The target is the acetolactate synthase small subunit from Gammaproteobacteria.

Target sequence: MRRILSVLLENESGALSRVIGLFSQRGYNIESLTVAPTDDPTLSRMTIQTVGDEKVLEQIEKQLHKLVDVLRVSELGQGAHVRGKSCW

Starting nanobody, numbered sequentially along the chain: QVQLVESGGGLVQAGGSLRLSCAASGISLKRFSVAWYRQDPGKQRALVARISRKGRIYYDDSVKGRFTISRDNAKNTVHLQMNSLKPEDTAVYYCNALGRRGPGEYWGQGTQVTVSS

Predicted structure:
């Protein structure tokens, strides 16, 4: 039940901390987390490997979207692996 | 129906100015990170400028000091003021809007900018 989330973030002070805090506060698993630049230096991509079923992943996505700095959340391996703007 | 429509392109002599506009319908641009991209024939689109939802602005180094991106939420538009234009600024310019929900990304049809020497 390993799941991989791609999170597109606006580069804002505290954005990374807020995502990590959300996972910690709710006890969501983080197996790994990587932050990388995008073609747009105002945007960063965070890749999170976590463990959970579909219900847990849905909750993680909903909670991430409540964060003001999060633009998009998508799961890798669900056909959202296209390079380009629509799959951030 | 979401639509982004660019305008303000055209032919101008080197050293001149143009003001590009991106007008949106079906979405409120205040909720979007909005950018201008350019495309040269046979190449991928390249970021020229972006204004975030919170008003932070980025410019590509090649246009800093010459171009100004601005947002007018009341008119639901974003502009690119292009000053001191050079022949190498010649390209098709596209408006791009990135948001949080739905498809999340929208593009306009593009507007041609041609700078003659």
């Amino acid at each position: 039940m390993r799941r991989i989330l791609s999170v597109l973030l606006e580069n804002e002070s505290g954005a990374l901390s807020r995502v990590i805090g959300l996972f910690s506060q709710r006890g969501y698993n983080i197996e790994s987390l990587t932050v990388a630049p995008t073609d747009d230096p105002t945007l960063s991509r965070m890749t999170i490997q976590t463990v959970g079923d579909e219900k847990v992943l849905e909750q993680i996505e909903k909670q991430l979207h409540k964060l003001v700095d999060v633009l998009r959340v998508s799961e890798l391996g669900q056909g959202a692996h296209v390079r380009g703007k629509s799959c951030w | 129906q979401v639509q982004l429509v660019e305008s303000g392109g055209g032919l101008v002599q080197a050293g001149g100015s143009l003001r590009l506009s991106c007008a949106a319908s079906g979405i409120s641009l205040k909720r979007f990170s909005v950018a201008w991209y350019r495309q040269d024939p046979g190449k991928q689109r390249a970021l020229v400028a972006r204004i975030s939802r919170k008003g932070r602005i980025y410019y590509d180094d090649s246009v800093k000091g010459r171009f100004t991106i601005s947002r007018d939420n009341a008119k639901n538009t974003v502009h690119l003021q292009m000053n001191s234009l050079k022949p190498e600024d010649t390209a098709v310019y596209y408006c791009n809007a990135l948001g949080r929900r739905g498809p999340g990304e929208y593009w306009g049809q593009g507007t041609q900018v041609t700078v003659s020497s």

All structures and binding effects here come from computation, not measurement.

Give me a call on K to R at position 54 with P to D at position 103: keep, cut, or indifferent?

Result: Keep; predicted binding improves. The starting nanobody has no reliable pose, but this mutant does. In CDR2, R54 lies against target E12 and forms a salt bridge with D69, despite the like charge of target R18 nearby. D103 in CDR3 makes no lasting contact. The pair becomes the reference, the best design so far.

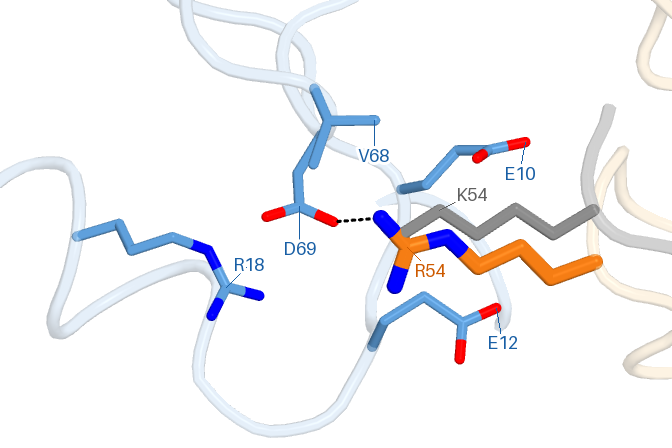
K to R at position 54 near target E12, R18 and D69, with the old side chain gray, the new orange and the target blue. Dashes in these pictures mark polar contacts in a single prediction; the text goes by what most predictions agree on, which may be fewer bonds.

True or false: R to N at position 56, L to V at 98 and R to F at 100 would together favor binding.

Result: False; they are predicted to disfavor it strongly. In the reference, R56 hydrogen-bonds to the backbone of target N11, R100 to that of H65 and L67, and both L98 and R100 rest on target L71. The mutant has no dependable pose.

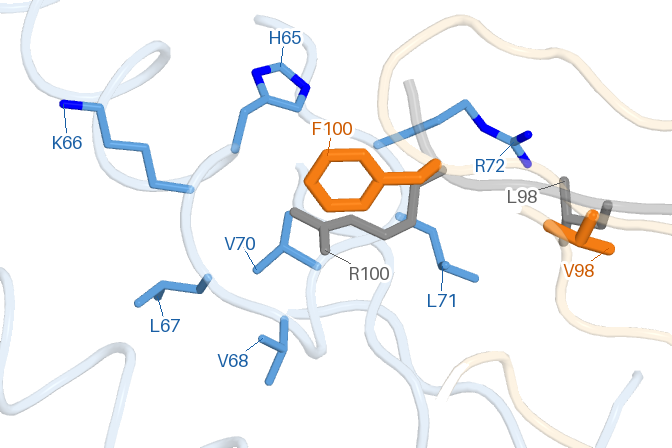
Mutations to V98 and F100 near target H65, L67 and L71.

Are R to S at position 56, R to G at 100 and E to N at 105 tolerated without loss of affinity?

Result: Yes, and predicted affinity even improves greatly. The pose shifts. S56 trades the N11 bond for one to target E12, G100 gives up the arginine's contacts, and N105 still grazes target R72. The binder gains hydrogen bonds from S33 to E10 and Y37 to D40, while its R53 loses a salt bridge with E10. Shedding two long side chains may let it settle better. All three mutations enter the reference.

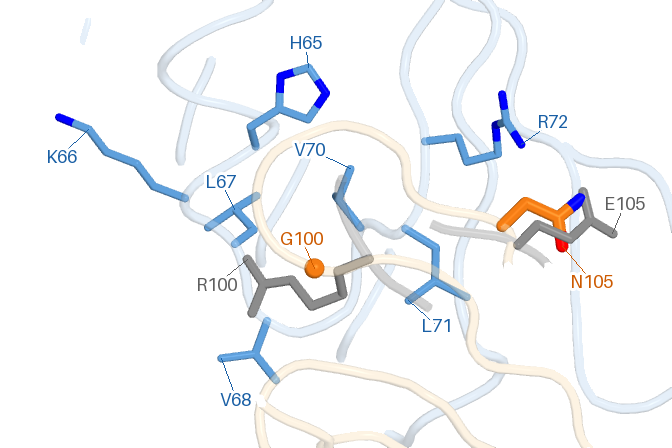
Mutations to G100 and N105 near target H65, L71 and R72.

What's the binding outcome of S to K at position 33, R to H at 53 and R to K at 54?

Result: A large predicted reduction, with no trustworthy pose. S33 in CDR1 had contacted target E10 and L71, R53 had bonded to the backbone of V68 and V70, and R54 had paired with D69. Any of the three mutations could be responsible.

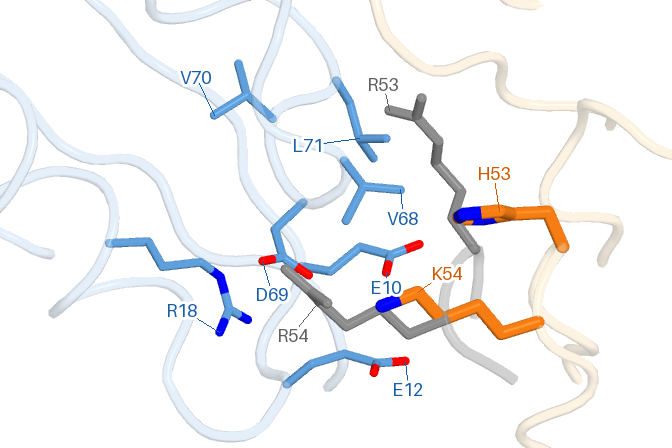
Mutations to H53 and K54 near target E10, V68 and D69.

How does the mutant with G to Y at position 99 and D to Y at 103 stack up against the reference?

Result: Roughly level in predicted binding, so the reference stays. Since the pose shift, D103 has hydrogen-bonded to target H65 and the V73 backbone. Y103 merely brushes R72, and Y99 touches lightly. New contacts from binder G100 to the L71 backbone and R101 to H65 may compensate.

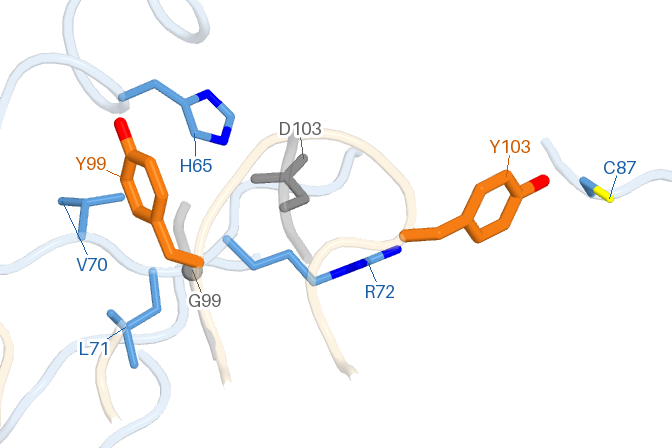
Mutations to Y99 and Y103 near target H65, L71 and R72, with the old binder overlaid on the new pose.

Does L to E at position 98 with G to N at 99 improve recognition of the target?

Result: No, predicted recognition worsens. E98 still lies on target L71 and adds a salt bridge with R72, while N99 stays marginal and binder D103 stops packing on R72. The new ion pair may not repay the cost of putting a charge against leucine.

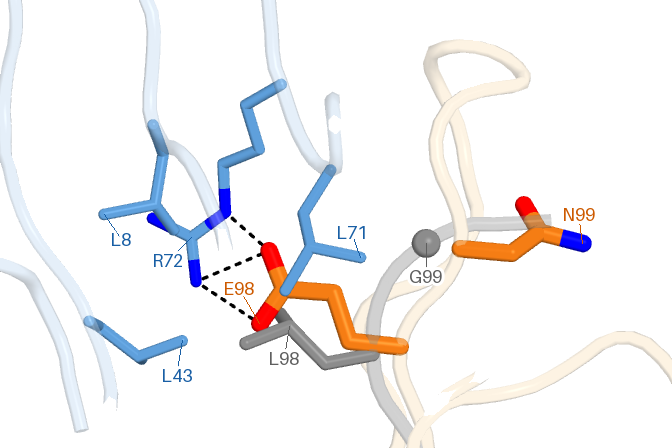
Mutations to E98 and N99 near target L71 and R72.

Keep, cut, or indifferent: S to R at position 52, G to L at 99 and N to Q at 105?

Result: Cut; modelled binding worsens. R52 exchanges serine's hydrogen bond to target E12 for packing on E10 and E12 and a bond to the N11 backbone. L99 makes only glancing contact and Q105 none that lasts. Binder R53 also loses its bond to V70, so the added bulk may unsettle its neighbors.

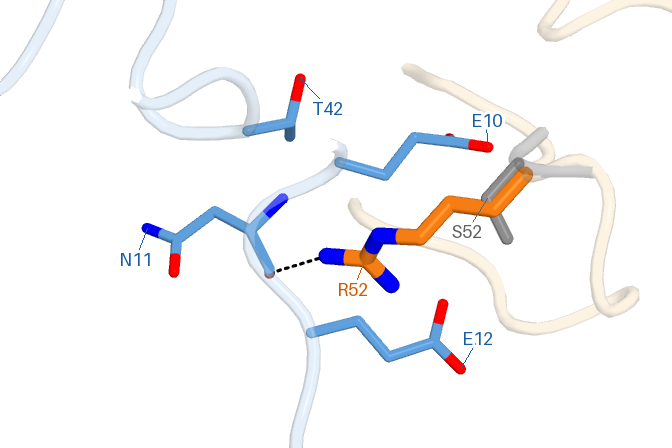
Mutation to R52 near target E10, N11 and E12.

True or false: S to I at position 33 with L to D at 98 would favor binding.

Result: False; predicted binding falls sharply and no clear pose emerges. Both original residues pack on target L71. Isoleucine cannot reproduce serine's hydrogen bond to E10, and aspartate brings charge to a nonpolar contact.

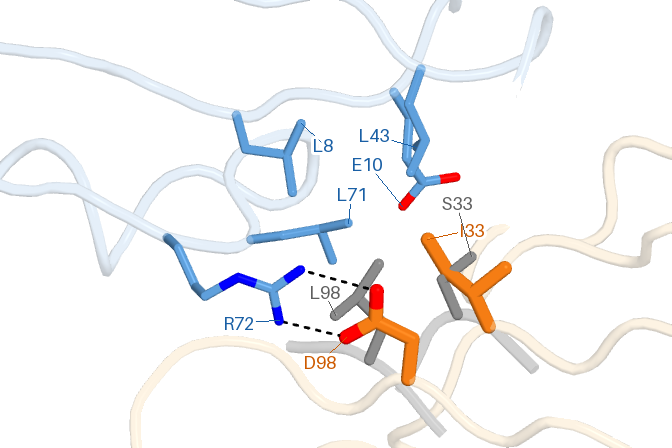
Mutations to I33 and D98 near target E10 and L71.

Is L to F at position 98 tolerated without loss of affinity?

Result: No, much predicted affinity is lost. Where leucine packs on target L71, the ring also reaches L8, R72 and W88, but binder R53 comes off L71. This lone mutation suggests that fit matters more here than added contact.

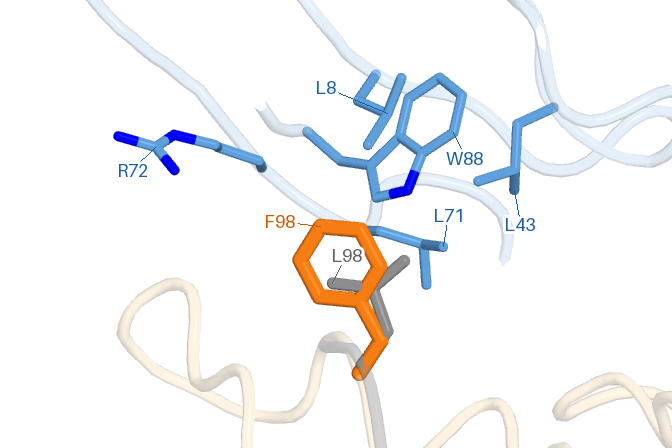
Mutation to F98 near target L8, L71, R72 and W88.

What happens to binding with S to Q at position 33, R to K at 50 and R to M at 54?

Result: A steep predicted reduction, without a reliable pose. R50 had formed a salt bridge with target D40 and a hydrogen bond with T42, which lysine may not manage together. Methionine cannot ion-pair with D69, and glutamine may crowd serine's place by E10.

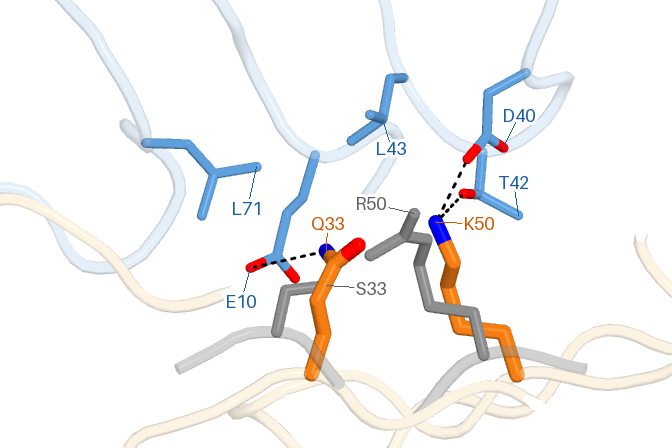
Mutations to Q33 and K50 near target E10, D40 and T42.

How does the mutant with R to S at position 54, S to I at 56 and D to S at 103 compare with the reference?

Result: Far behind it in predicted binding. S54 hydrogen-bonds to target E12 but gives up the D69 salt bridge, I56 only skims E12, and S103 lets go of H65, R72 and V73. One new bond apparently cannot replace these losses.

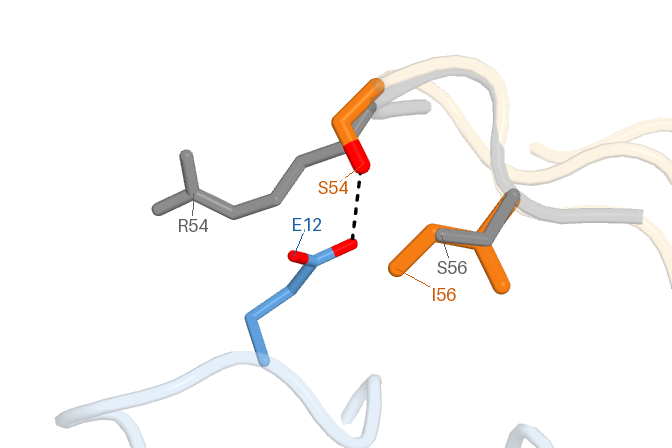
Mutations to S54 and I56 near target E12, with the old binder overlaid on the new pose.

Do S to A at position 52, D to E at 103 and N to Q at 105 improve recognition?

Result: No, computed recognition worsens greatly. A52 lacks the hydroxyl that bonded to target E12. E103 keeps its charge yet makes no stable contact, and Q105 still just touches R72. Binder R53 gains a salt bridge with E10 but loses its backbone bond there and its packing on V68.

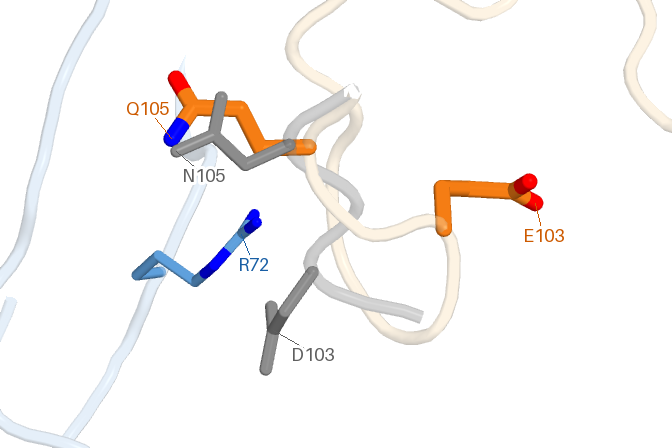
Mutations to E103 and Q105 near target R72, with the old binder overlaid on the new pose.

Give me a call on S to Y at position 33, S to N at 56 and D to A at 103: keep, cut, or indifferent?

Result: Cut; predicted binding is far weaker, and the pose is uncertain. The replaced residues had hydrogen-bonded to target E10, E12 and H65, respectively, so three anchors change at once.

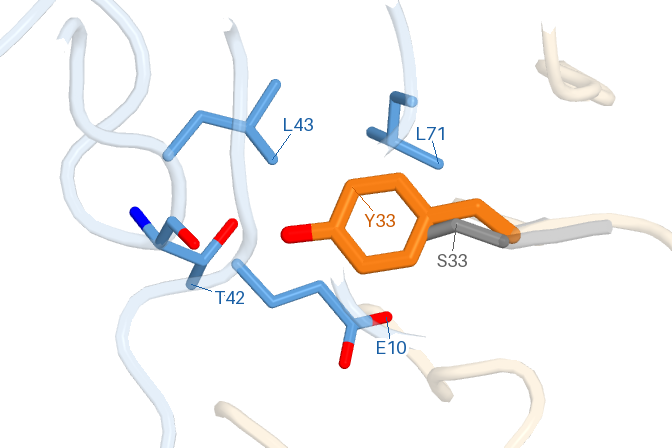
Mutation to Y33 near target E10, L43 and L71.

True or false: S to F at position 33 with G to R at 99 would favor binding.

Result: False; they are expected to disfavor it heavily, leaving no credible pose. Two small residues beside target L71 become bulky, and the hydroxyl that bonded to E10 disappears. Crowding is a plausible cause.

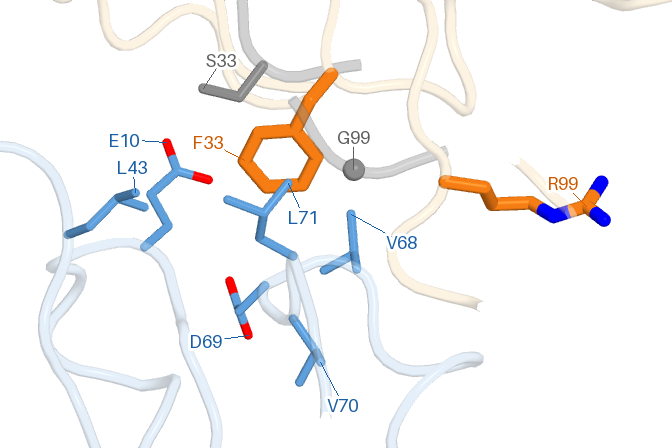
Mutations to F33 and R99 near target E10 and L71.

Are S to V at position 52 and S to G at 56 tolerated?

Result: No, predicted affinity drops steeply and the pose is unresolved. Both serines hydrogen-bond to target E12, and neither replacement has a side chain that can. The loop probably depends on at least one of these bonds.

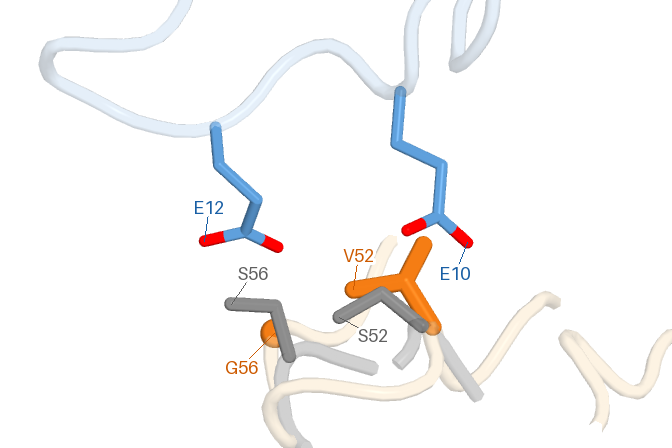
Mutations to V52 and G56 near target E10 and E12.

What's the binding outcome of R to G at position 54, I to T at 57 and G to D at 104?

Result: A large predicted reduction, with no settled pose. I57 and G104 had no persistent target contact, making the loss of R54's hold on target E12, V68 and D69 the likeliest cause, though loop shape could also matter.

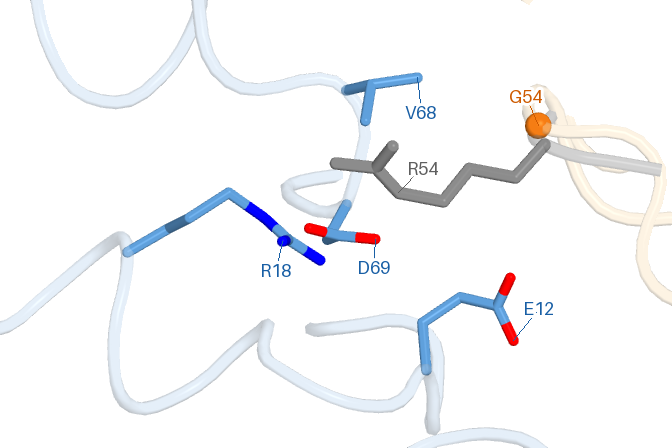
Mutation to G54 near target E12, V68 and D69.

How does the mutant with Y to D at position 58, L to S at 98 and G to Y at 99 stack up?

Result: Far behind the reference in modelled binding, with no dependable pose. Y58 had packed on target P41 and T42, and L98 on L71. Since Y99 appeared earlier in a level mutant, suspicion falls on shrinking these two packing residues.

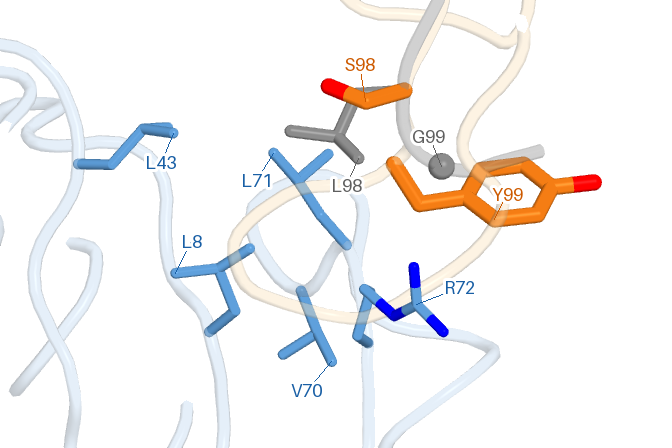
Mutations to S98 and Y99 near target L43 and L71, with the mutant overlaid on the earlier pose.

Does R to D at position 31 improve recognition of the target?

Result: Yes, predicted recognition improves. Neither side chain at this CDR1 position holds a target contact, so contacts do not explain the gain. D31 joins the reference.

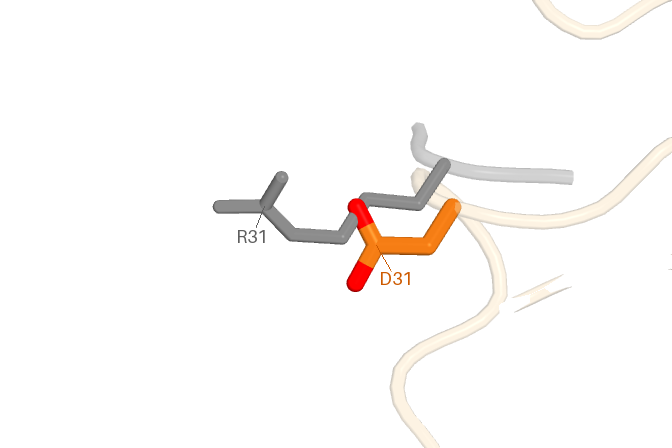
Mutation to D31, with no target residue close enough to draw.

Keep, cut, or indifferent: R to T at position 53?

Result: Indifferent; predicted binding is flat. T53 keeps the backbone bond to target E10 and the contacts with V68. It loses V70 and L71 but adds another hydrogen bond to E10, apparently an even trade. The reference retains R53.

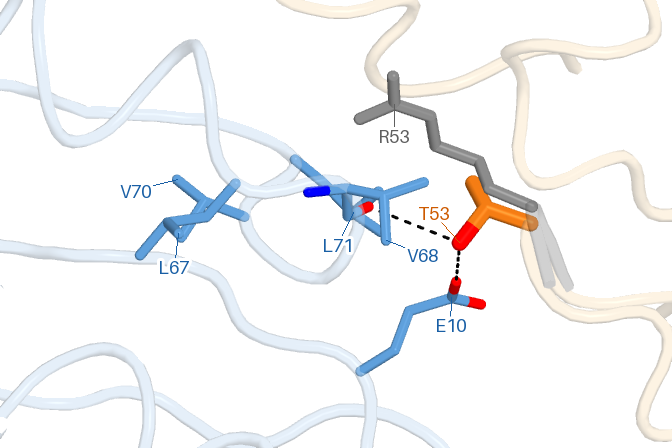
Mutation to T53 near target E10, V68, V70 and L71.

The best design carries D31, R54, S56, G100, D103 and N105. It has a well-defined pose and is predicted to bind far better than the start.

Final sequence: QVQLVESGGGLVQAGGSLRLSCAASGISLKDFSVAWYRQDPGKQRALVARISRRGSIYYDDSVKGRFTISRDNAKNTVHLQMNSLKPEDTAVYYCNALGGRGDGNYWGQGTQVTVSS

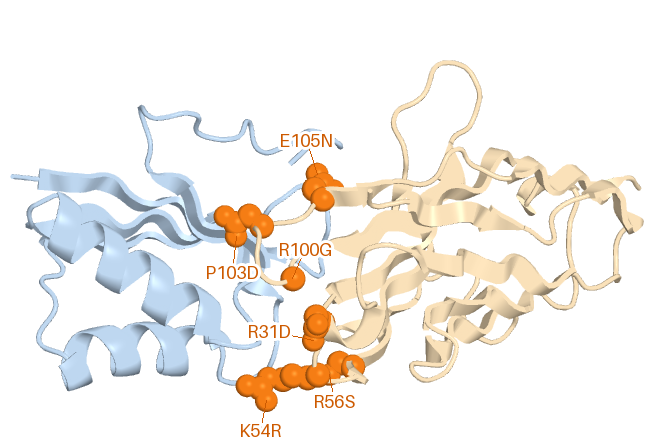
The whole final complex, with the target pale blue, the binder pale orange and side chains that differ from the start as orange spheres.

So what does this target want? The predictions favor small hydrogen-bond donors facing its acidic residues: binder S33 at E10, and S52 and S56 at E12. They favor arginines at binder positions 50 and 54, pairing with target D40 and D69. They also favor leucine at 98 against target L71 and W88, with binder Y58 on P41 and T42 and Y37 bonding to D40. Binder D103 engages target H65, R72 and V73, though one mutant does as well without it. Position 53 accepts arginine or threonine, and position 31 prefers aspartate to arginine.

The predictions argue against bulk at 33, a ring or charge at 98, and removing the serine hydroxyls or salt-bridging arginines. Most of these lessons are inferred from combined mutations; among the losses, only phenylalanine at 98 is tested alone.